User: A phenylalanine in a loop of cytochrome c, set between a glycine and a methionine, is the landmark of the site that this 94-residue minibinder covers. Here are the two chains.

Target cytochrome c: MSTHCKQTLFITLLVVVGLTACQPESDEEQSLAPGQEPYLRYCASCHGNQGQGRPPSFPPLAGSEWTELAPEGLAAIVLLGLRGEIEVAGERYRGFMPPLKHIDDAQLAAIVNFMTAQWADSGSELAPADIAELRASLAGRGPLEGREGLDELIGERP

Starting binder: SRREEFRRLFEEFEKLFDAFEEEIEKLENGEEPDEEEMERLAKKLKKIAKRLIEIAGLEPLEAFADTLEDDDLDFEELFDIFSSLYNLFKGMLQ

Here is the predicted structure of the unmutated complex.
């Protein structure tokens, strides 16, 4: 008799735990992903809320082969700015991305990790210290000159 | 209203930008631009752009205003900056 009670109680407990674990995700659907808030604040006015870009000046981030670059390369673009004609997703873009050096290390790490998690094949896990190290290594540099400027920068780094 | 002021200034910015772009096209075609006219247009475009940025009140746009303070920008660099701002401002009216 006690074996049947234990099995019945165990099944009931599993069902209760299962129902509790399957709570609706309404709160998660209403909340922003990690790094999304600083992305919306600093990036979205130019690149769009969904990273869709604003042709002809602002390339997409969603669907961009540039998001598959080293995550430090994406951070370097934000810190230094980028000028000149580039090609993204088969389209030509010409404009100017100004340096956004005032974004702090924690927020910039979170932005890059958000962009790569949303729009790259693999996410990145930059820490604020990685941004601090990058920022120090870039001191005195001007804006990157197109894709070639970025490729040269990435090729210099280990 | 601030939106009406933005629209009037954007219409002026657009006219000046179109004229600046015509001179840039001369450079790209190997022709001689009117450099005095380009300097005049650039001064006006900078002033209007800074006011439009101020009205928009968006943090990342202040970086454009800071960049425009650089007196060593050449006309092609200025064109890239003004082109980006033109597309942003136009989008804000739609």
């Amino acid at each position: 008799m006690s074996t049947h009670c234990k099995q019945t109680l165990f099944i009931t407990l599993l069902v209760v735990v299962g129902l509790t674990a399957c709570q609706p995700e309404s709160d998660e659907e209403q909340s922003l992903a990690p790094g999304q808030e600083p992305y919306l604040r600093y990036c979205a006015s130019c690149h769009g809320n969904q990273g869709q870009g604003r042709p002809p000046s602002f390339p997409p981030l969603a669907g961009s082969e540039w998001t598959e670059l080293a995550p430090e390369g994406l951070a370097a673009i934000v810190l230094l700015g980028l000028r000149g004609e580039i090609e993204v997703a088969g389209e030509r873009y010409r404009g100017f991305m100004p340096p956004l050096k005032h974004i702090d290390d924690a927020q910039l790490a979170a932005i890059v990790n958000f962009m790569t998690a949303q729009w790259a094949d693999s996410g990145s896990e930059l820490a604020p210290a990685d941004i601090a190290e990058l920022r120090a290594s870039l001191a005195g540099r001007g804006p990157l000159e197109g894709r070639e400027g970025l490729d040269e920068l990435i090729g210099e780094r280990p | 209203s601030r939106r009406e002021e933005f629209r009037r200034l954007f219409e002026e910015f657009e006219k000046l930008f179109d004229a600046f772009e015509e001179e840039i096209e001369k450079l790209e075609n190997g022709e001689e631009p009117d450099e005095e006219e380009m300097e005049r247009l650039a001064k006006k475009l900078k002033k209007i752009a800074k006011r439009l940025i101020e009205i928009a009140g968006l943090e990342p746009l202040e970086a454009f205003a800071d960049t425009l303070e650089d007196d060593d920008l050449d006309f092609e660099e200025l064109f890239d900056i003004f082109s980006s701002l033109y597309n942003l401002f136009k989008g804000m009216l739609q």

How do they fit together?

Reply: Every structure and outcome here is a model's prediction, with no binding measurement behind it. The phenylalanine is the target's F96, and together with F58 and P98 it forms a nonpolar patch. The binder lays helices 3 and 4 across it, with F64, T67 and I81 touching F96. Nearby, the target's R83 and R94 form salt bridges with the binder's D80, and R94 also pairs with E28 in binder helix 1. Each round is compared with the reference, the best design so far, which for now is the starting sequence.

User: What does T67->Y do in helix 3?

Reply: It is predicted to be tolerated, with no real change, so the reference stays. Threonine touches the target's F96, and the longer tyrosine keeps that contact while reaching P99 and P143. The binder's E77 also meets the target's R83, but comes close to the target's E145, a like charge. That repulsion may offset the added surface.

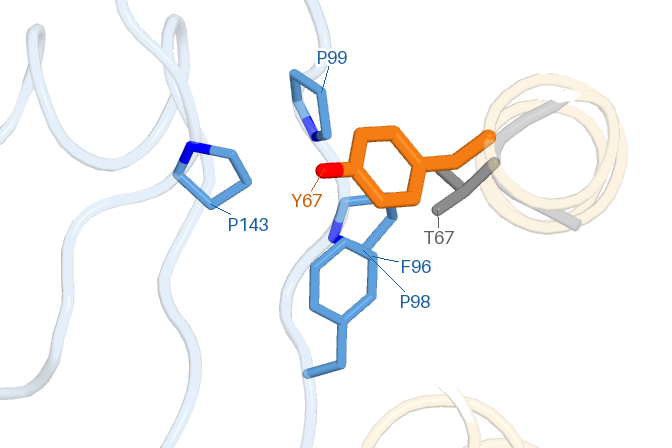
T67->Y with target F96, P98, P99 and P143, showing the old side chain in gray, the new one in orange and the target's residues in blue. Only one of the repeated predictions is pictured each time, with dashes for its possible hydrogen bonds; a bond that most other predictions lack is treated as absent in the text.

User: And F64->W, one turn back along that helix?

Reply: Predicted affinity is lower, and the substitution is dropped. The binder's phenylalanine sits among the target's F58, F96 and P98, and tryptophan touches the same residues. The contacts alone don't explain the loss, though the larger ring may fit that space less comfortably.

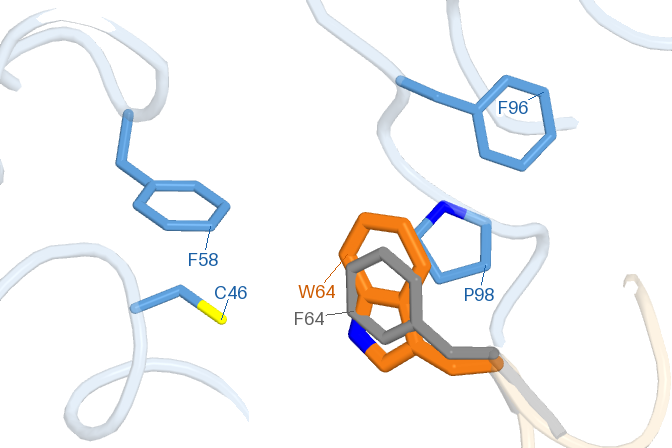
F64->W with target C46, F58, F96 and P98.

User: What about its neighbor, with A63->I?

Reply: This is predicted to be severely damaging, so alanine stays. Alanine rests against the target's P98, and isoleucine touches both P98 and L100. Elsewhere, however, the binder's E59 loses the target's Y42 and the binder's F64 loses F96. The likely reading is that a bulky, branched side chain here props helix 3 away from the surface.

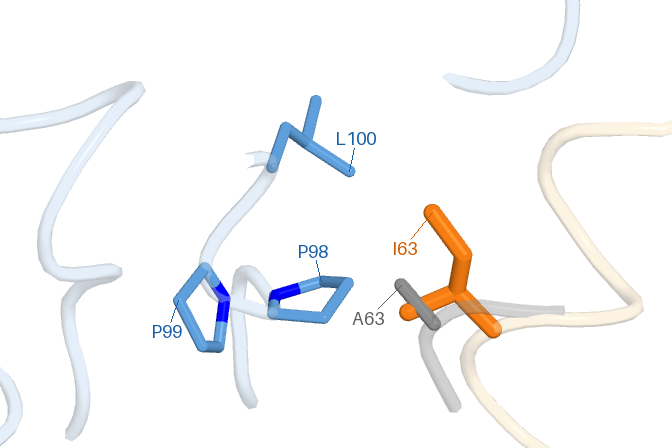
A63->I with target P98, P99 and L100.

User: How does S83->L fare in binder helix 4?

Reply: Predicted affinity is higher, and this design becomes the reference. Serine only grazes the target's S57, whereas leucine lies against the target's R94. The binder's E77 also gains contact with the target's R83. Arginine has a long hydrocarbon stem beneath its charged tip, and leucine probably gives that stem a nonpolar partner.

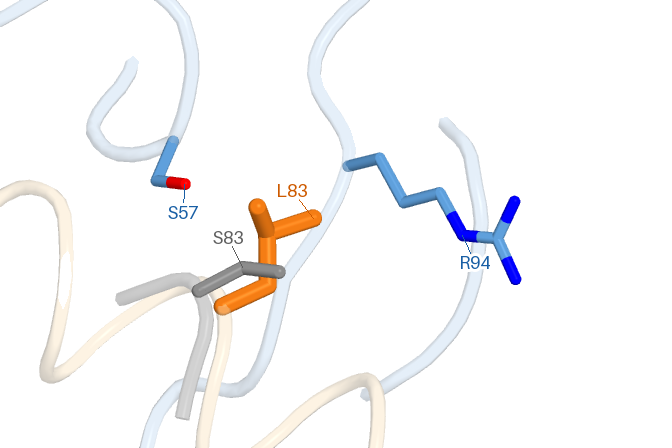
S83->L with target S57 and R94.

User: Back in helix 3, what comes of P60->I?

Reply: By the model, the design is about as likely to bind as before, and the reference keeps proline. Proline touches the target's Y42, while isoleucine touches L100 instead. This looks like an even trade between nonpolar contacts.

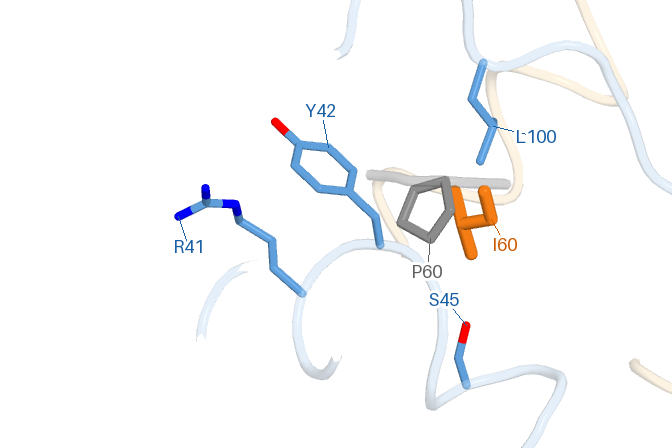
P60->I with target R41, Y42, S45 and L100.

User: What happens with E28->N + I81->M + N87->Q?

Reply: The combination is predicted to destabilize the complex and is set aside. In helix 1, neutral asparagine gives up the salt bridge that E28 makes with the target's R94. In helix 4, methionine touches the target's F96 just as isoleucine does. Glutamine at 87 still lies against the target's P56 and S57, but lacks the hydrogen bond that asparagine makes to S57. Either lost polar contact could matter, and this round cannot separate the substitutions.

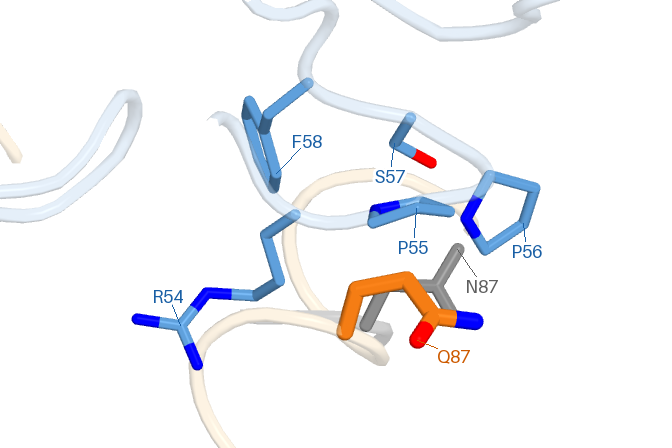
N87->Q with target R54, P55, P56, S57 and F58.

User: What is the effect of L61->K in helix 3?

Reply: The design is less likely to bind, by the model, so leucine is retained. Leucine just brushes the target's C46, and lysine has no lasting contact with the target at all. The binder's neighboring P60 also loses the target's Y42. Leucine may help seat this part of the helix, a job that a flexible, charged side chain would do poorly.

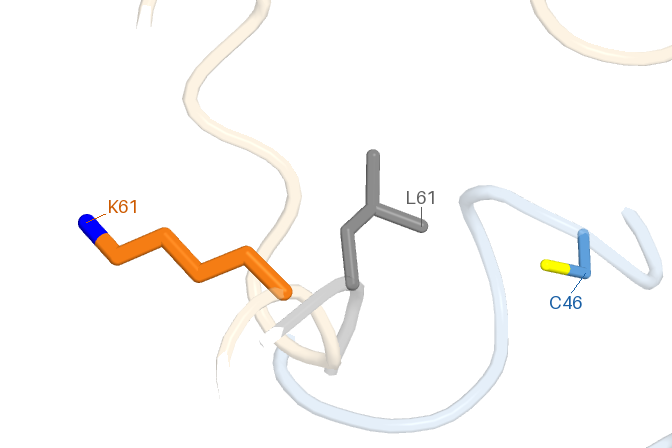
L61->K with target C46.

User: And S84->D in helix 4?

Reply: Predicted affinity is much lower, and the reference stands. The binder's serine touches the target's F58 and hydrogen-bonds to the backbone of F96. Aspartate keeps both interactions and adds a hydrogen bond to the target's S57. Yet the binder's F64 loses F96, and its L83 loses the target's R94. A larger side chain may disturb the fit here, and burying a charge beside aromatic rings would add to the cost.

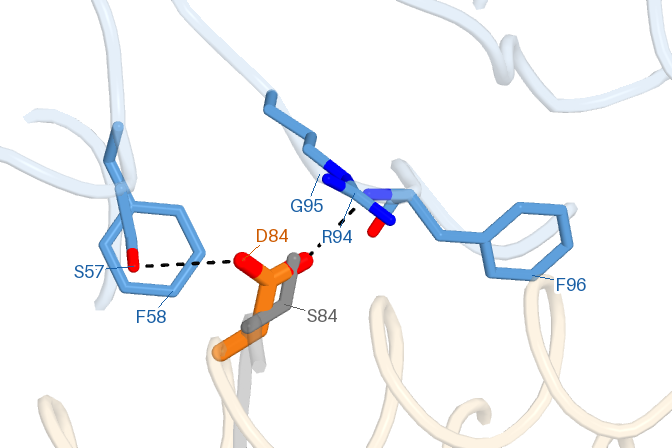
S84->D with target S57, F58, R94, G95 and F96.

User: What does D80->E do, one turn earlier?

Reply: It is predicted to be advantageous and joins S83->L in the new reference. Aspartate forms salt bridges with the target's R83 and R94 and touches G95. Glutamate gives up the bridge to R94, but keeps the other interactions and now also lies along the target's R83. Its extra methylene may allow a better fit against that arginine, which would count for more than sharing the charge between both.

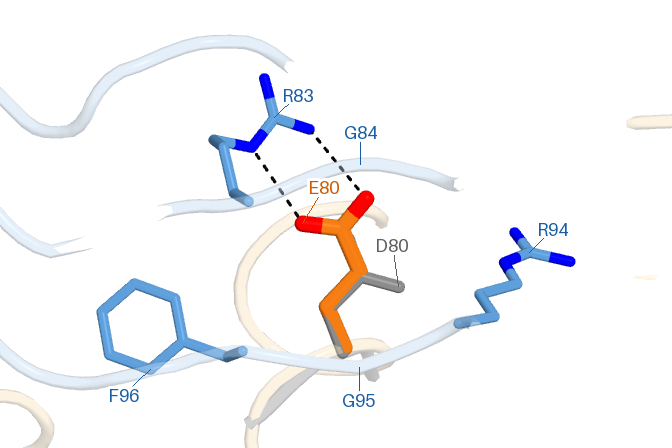
D80->E with target R83, G84, R94, G95 and F96.

User: How about L83->I in the binder?

Reply: Predicted affinity is essentially unchanged, so leucine remains. Isoleucine keeps leucine's contact with the target's R94 and adds G95, while the binder's F64 loses F96. Either aliphatic shape seems able to cover the arginine's stem.

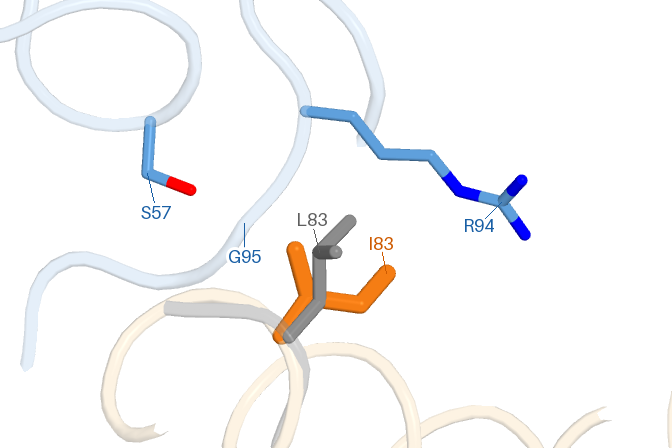
L83->I with target S57, R94 and G95.

User: What does the model make of S84->H?

Reply: It predicts a strongly destabilized complex, and serine is kept. Histidine touches the target's S57, F58 and G95, and replaces serine's hydrogen bond to the F96 backbone with one to the S57 backbone. The surroundings shift too. The binder's E28 and F79 lose the target's R94, and the binder's E80 gains contact with R94 while no longer lying along R83. The ring probably needs more room than the site offers.

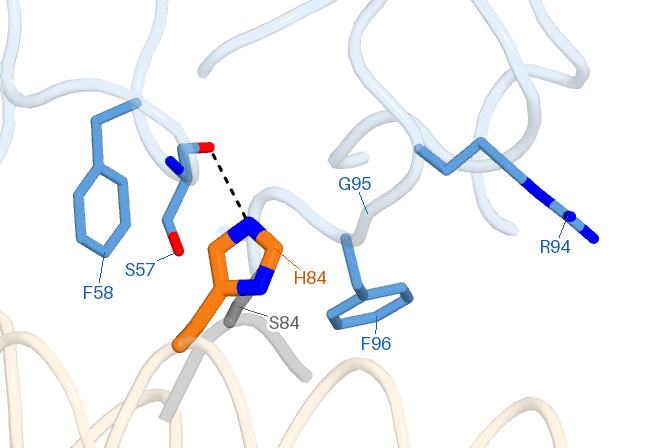
S84->H with target S57, F58, R94, G95 and F96.

User: And S84->L at the same position?

Reply: That design is far less likely to bind, by the model, and is also discarded. Leucine touches the target's S57 and F96, but loses F58 and cannot make serine's side-chain hydrogen bond. The binder's E77 and E80 gain salt bridges with the target's R83 and R94 respectively, while the binder's F64 loses F96 and its F79 loses R94. Acidic, aromatic and aliphatic replacements all fare badly here. All are larger than serine, which points to size as the shared problem.

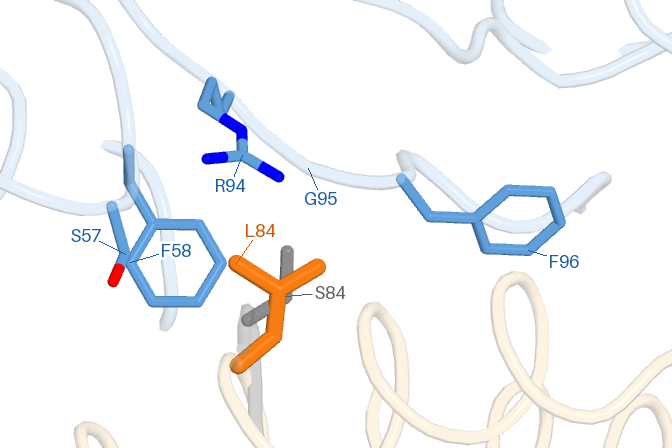
S84->L with target S57, F58, R94, G95 and F96.

User: What follows from I24->Q + E77->T + L88->W?

Reply: Together they are predicted to stabilize the complex, and all three enter the reference. In helix 1, isoleucine has no regular target contact, and glutamine only skims the target's R94. In helix 4, E77 touches the target's R83, whereas threonine hydrogen-bonds to it and reaches F96. Leucine at 88 touches the target's F58. Tryptophan keeps that contact, extends to R54 and hydrogen-bonds to the backbone of S45, as its ring NH allows.

The binder's E76 also gains a salt bridge with the target's R83, and its E80 gains a hydrogen bond to the backbone of the target's G84. These additions plausibly explain the gain, but no single substitution can take the credit.

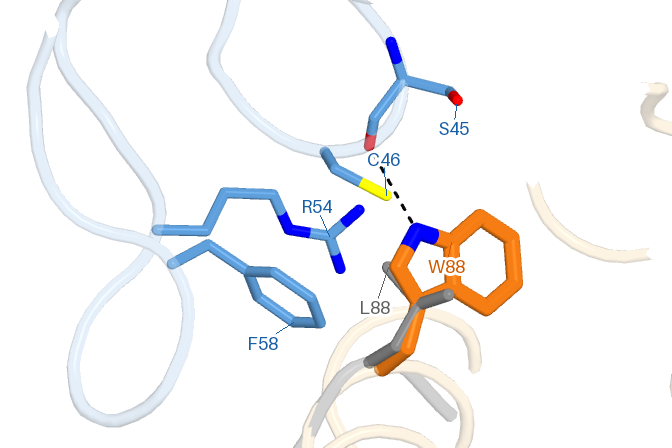
L88->W with target S45, C46, R54 and F58.

User: What about Q24->P + F64->H + I81->T?

Reply: Predicted affinity is far lower, so none is adopted. Proline loses glutamine's faint contact with the target's R94 and may distort helix 1, where E28 loses its salt bridge to R94. Histidine at 64 keeps the target's P98, but swaps phenylalanine's nonpolar contact with F96 for a hydrogen bond to its backbone. Threonine at 81 hardly reaches F96, which isoleucine lies against. The binder's E80 gains interactions with R94 and F96, evidently without compensating. Poorer nonpolar cover for F96 is a plausible cause, though the proline could also be responsible.

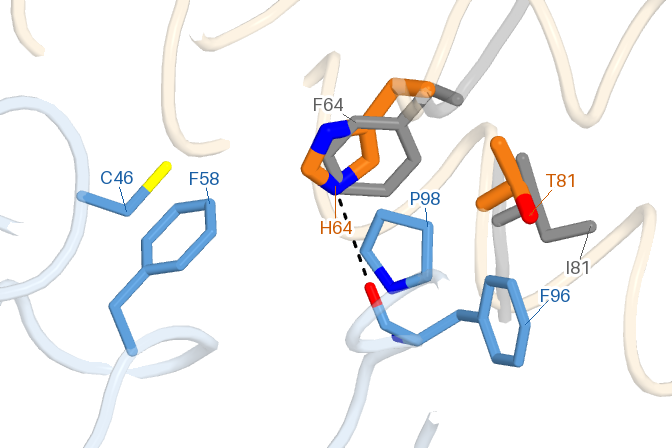
F64->H + I81->T with target C46, F58, F96 and P98.

User: And P60->G + F64->N + L83->F?

Reply: This set is predicted to be damaging, leaving the reference as it is. Glycine exchanges proline's contact with the target's Y42 for glancing ones with R41, Y42, P98 and L100. Asparagine at 64 retains the target's P98 but loses F96. Phenylalanine at 83 keeps leucine's contact with the target's R94 and adds P56.

Elsewhere, the binder's E59 gains the target's R41, but E76 loses its salt bridge to R94, N87 no longer lies against S57, and W88 loses R54. Removing the ring at 64 may well contribute, but the effects cannot be told apart.

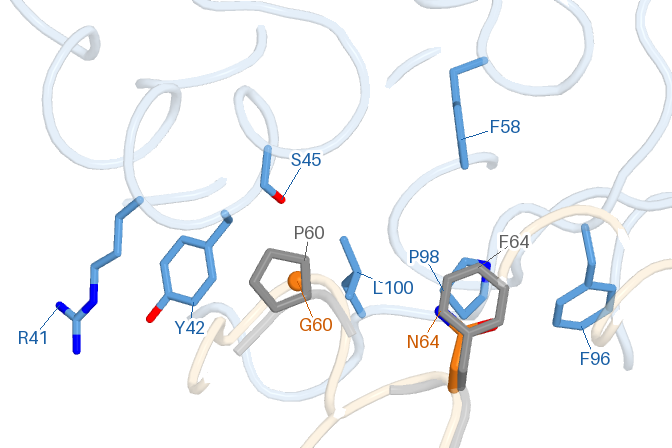
P60->G + F64->N with target R41, Y42, S45, F58, F96, P98 and L100.

User: Which design comes out best overall?

Reply: The one carrying I24->Q + E77->T + D80->E + S83->L + L88->W. Its predicted affinity is much higher than that of the starting binder, and the model is confident about its interface.

Final binder: SRREEFRRLFEEFEKLFDAFEEEQEKLENGEEPDEEEMERLAKKLKKIAKRLIEIAGLEPLEAFADTLEDDDLDFETLFEIFLSLYNWFKGMLQ

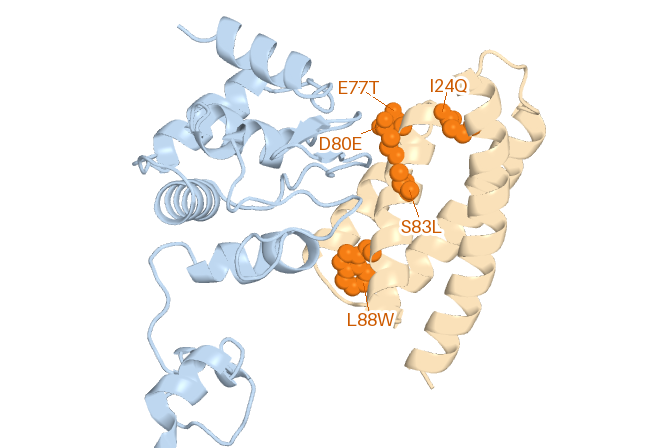
The whole final complex, with the target in pale blue, the binder in pale orange and the side chains that differ from the start as orange spheres.

User: So what does this target want from a binder?

Reply: The predictions favor close nonpolar cover for the target's F96 and P98, supplied by phenylalanine at binder position 64 and isoleucine at 81. They favor small residues where the helices seem to lie closest to the target: alanine at 63, and serine at 84 with its hydrogen bond to the F96 backbone.

Around the target's R83 and R94, they favor glutamate at binder position 80 and leucine or isoleucine at 83, supported in the best design by the binder's E28, E76, T77 and F79. At the other end of helix 4, the binder's N87 and W88 hydrogen-bond to the target's S57 and the backbone of S45. The evidence for Q24, E28, T77, I81, N87 and W88 comes only from combined substitutions. Binder positions 60 and 67 allow some variation, with no predicted gain.

The predictions argue against enlarging binder positions 63, 64 or 84, placing lysine at 61, or, less certainly, making the residues around the target's F96 more polar. Extra contacts at one position are a poor guide when they come at the expense of the surrounding fit.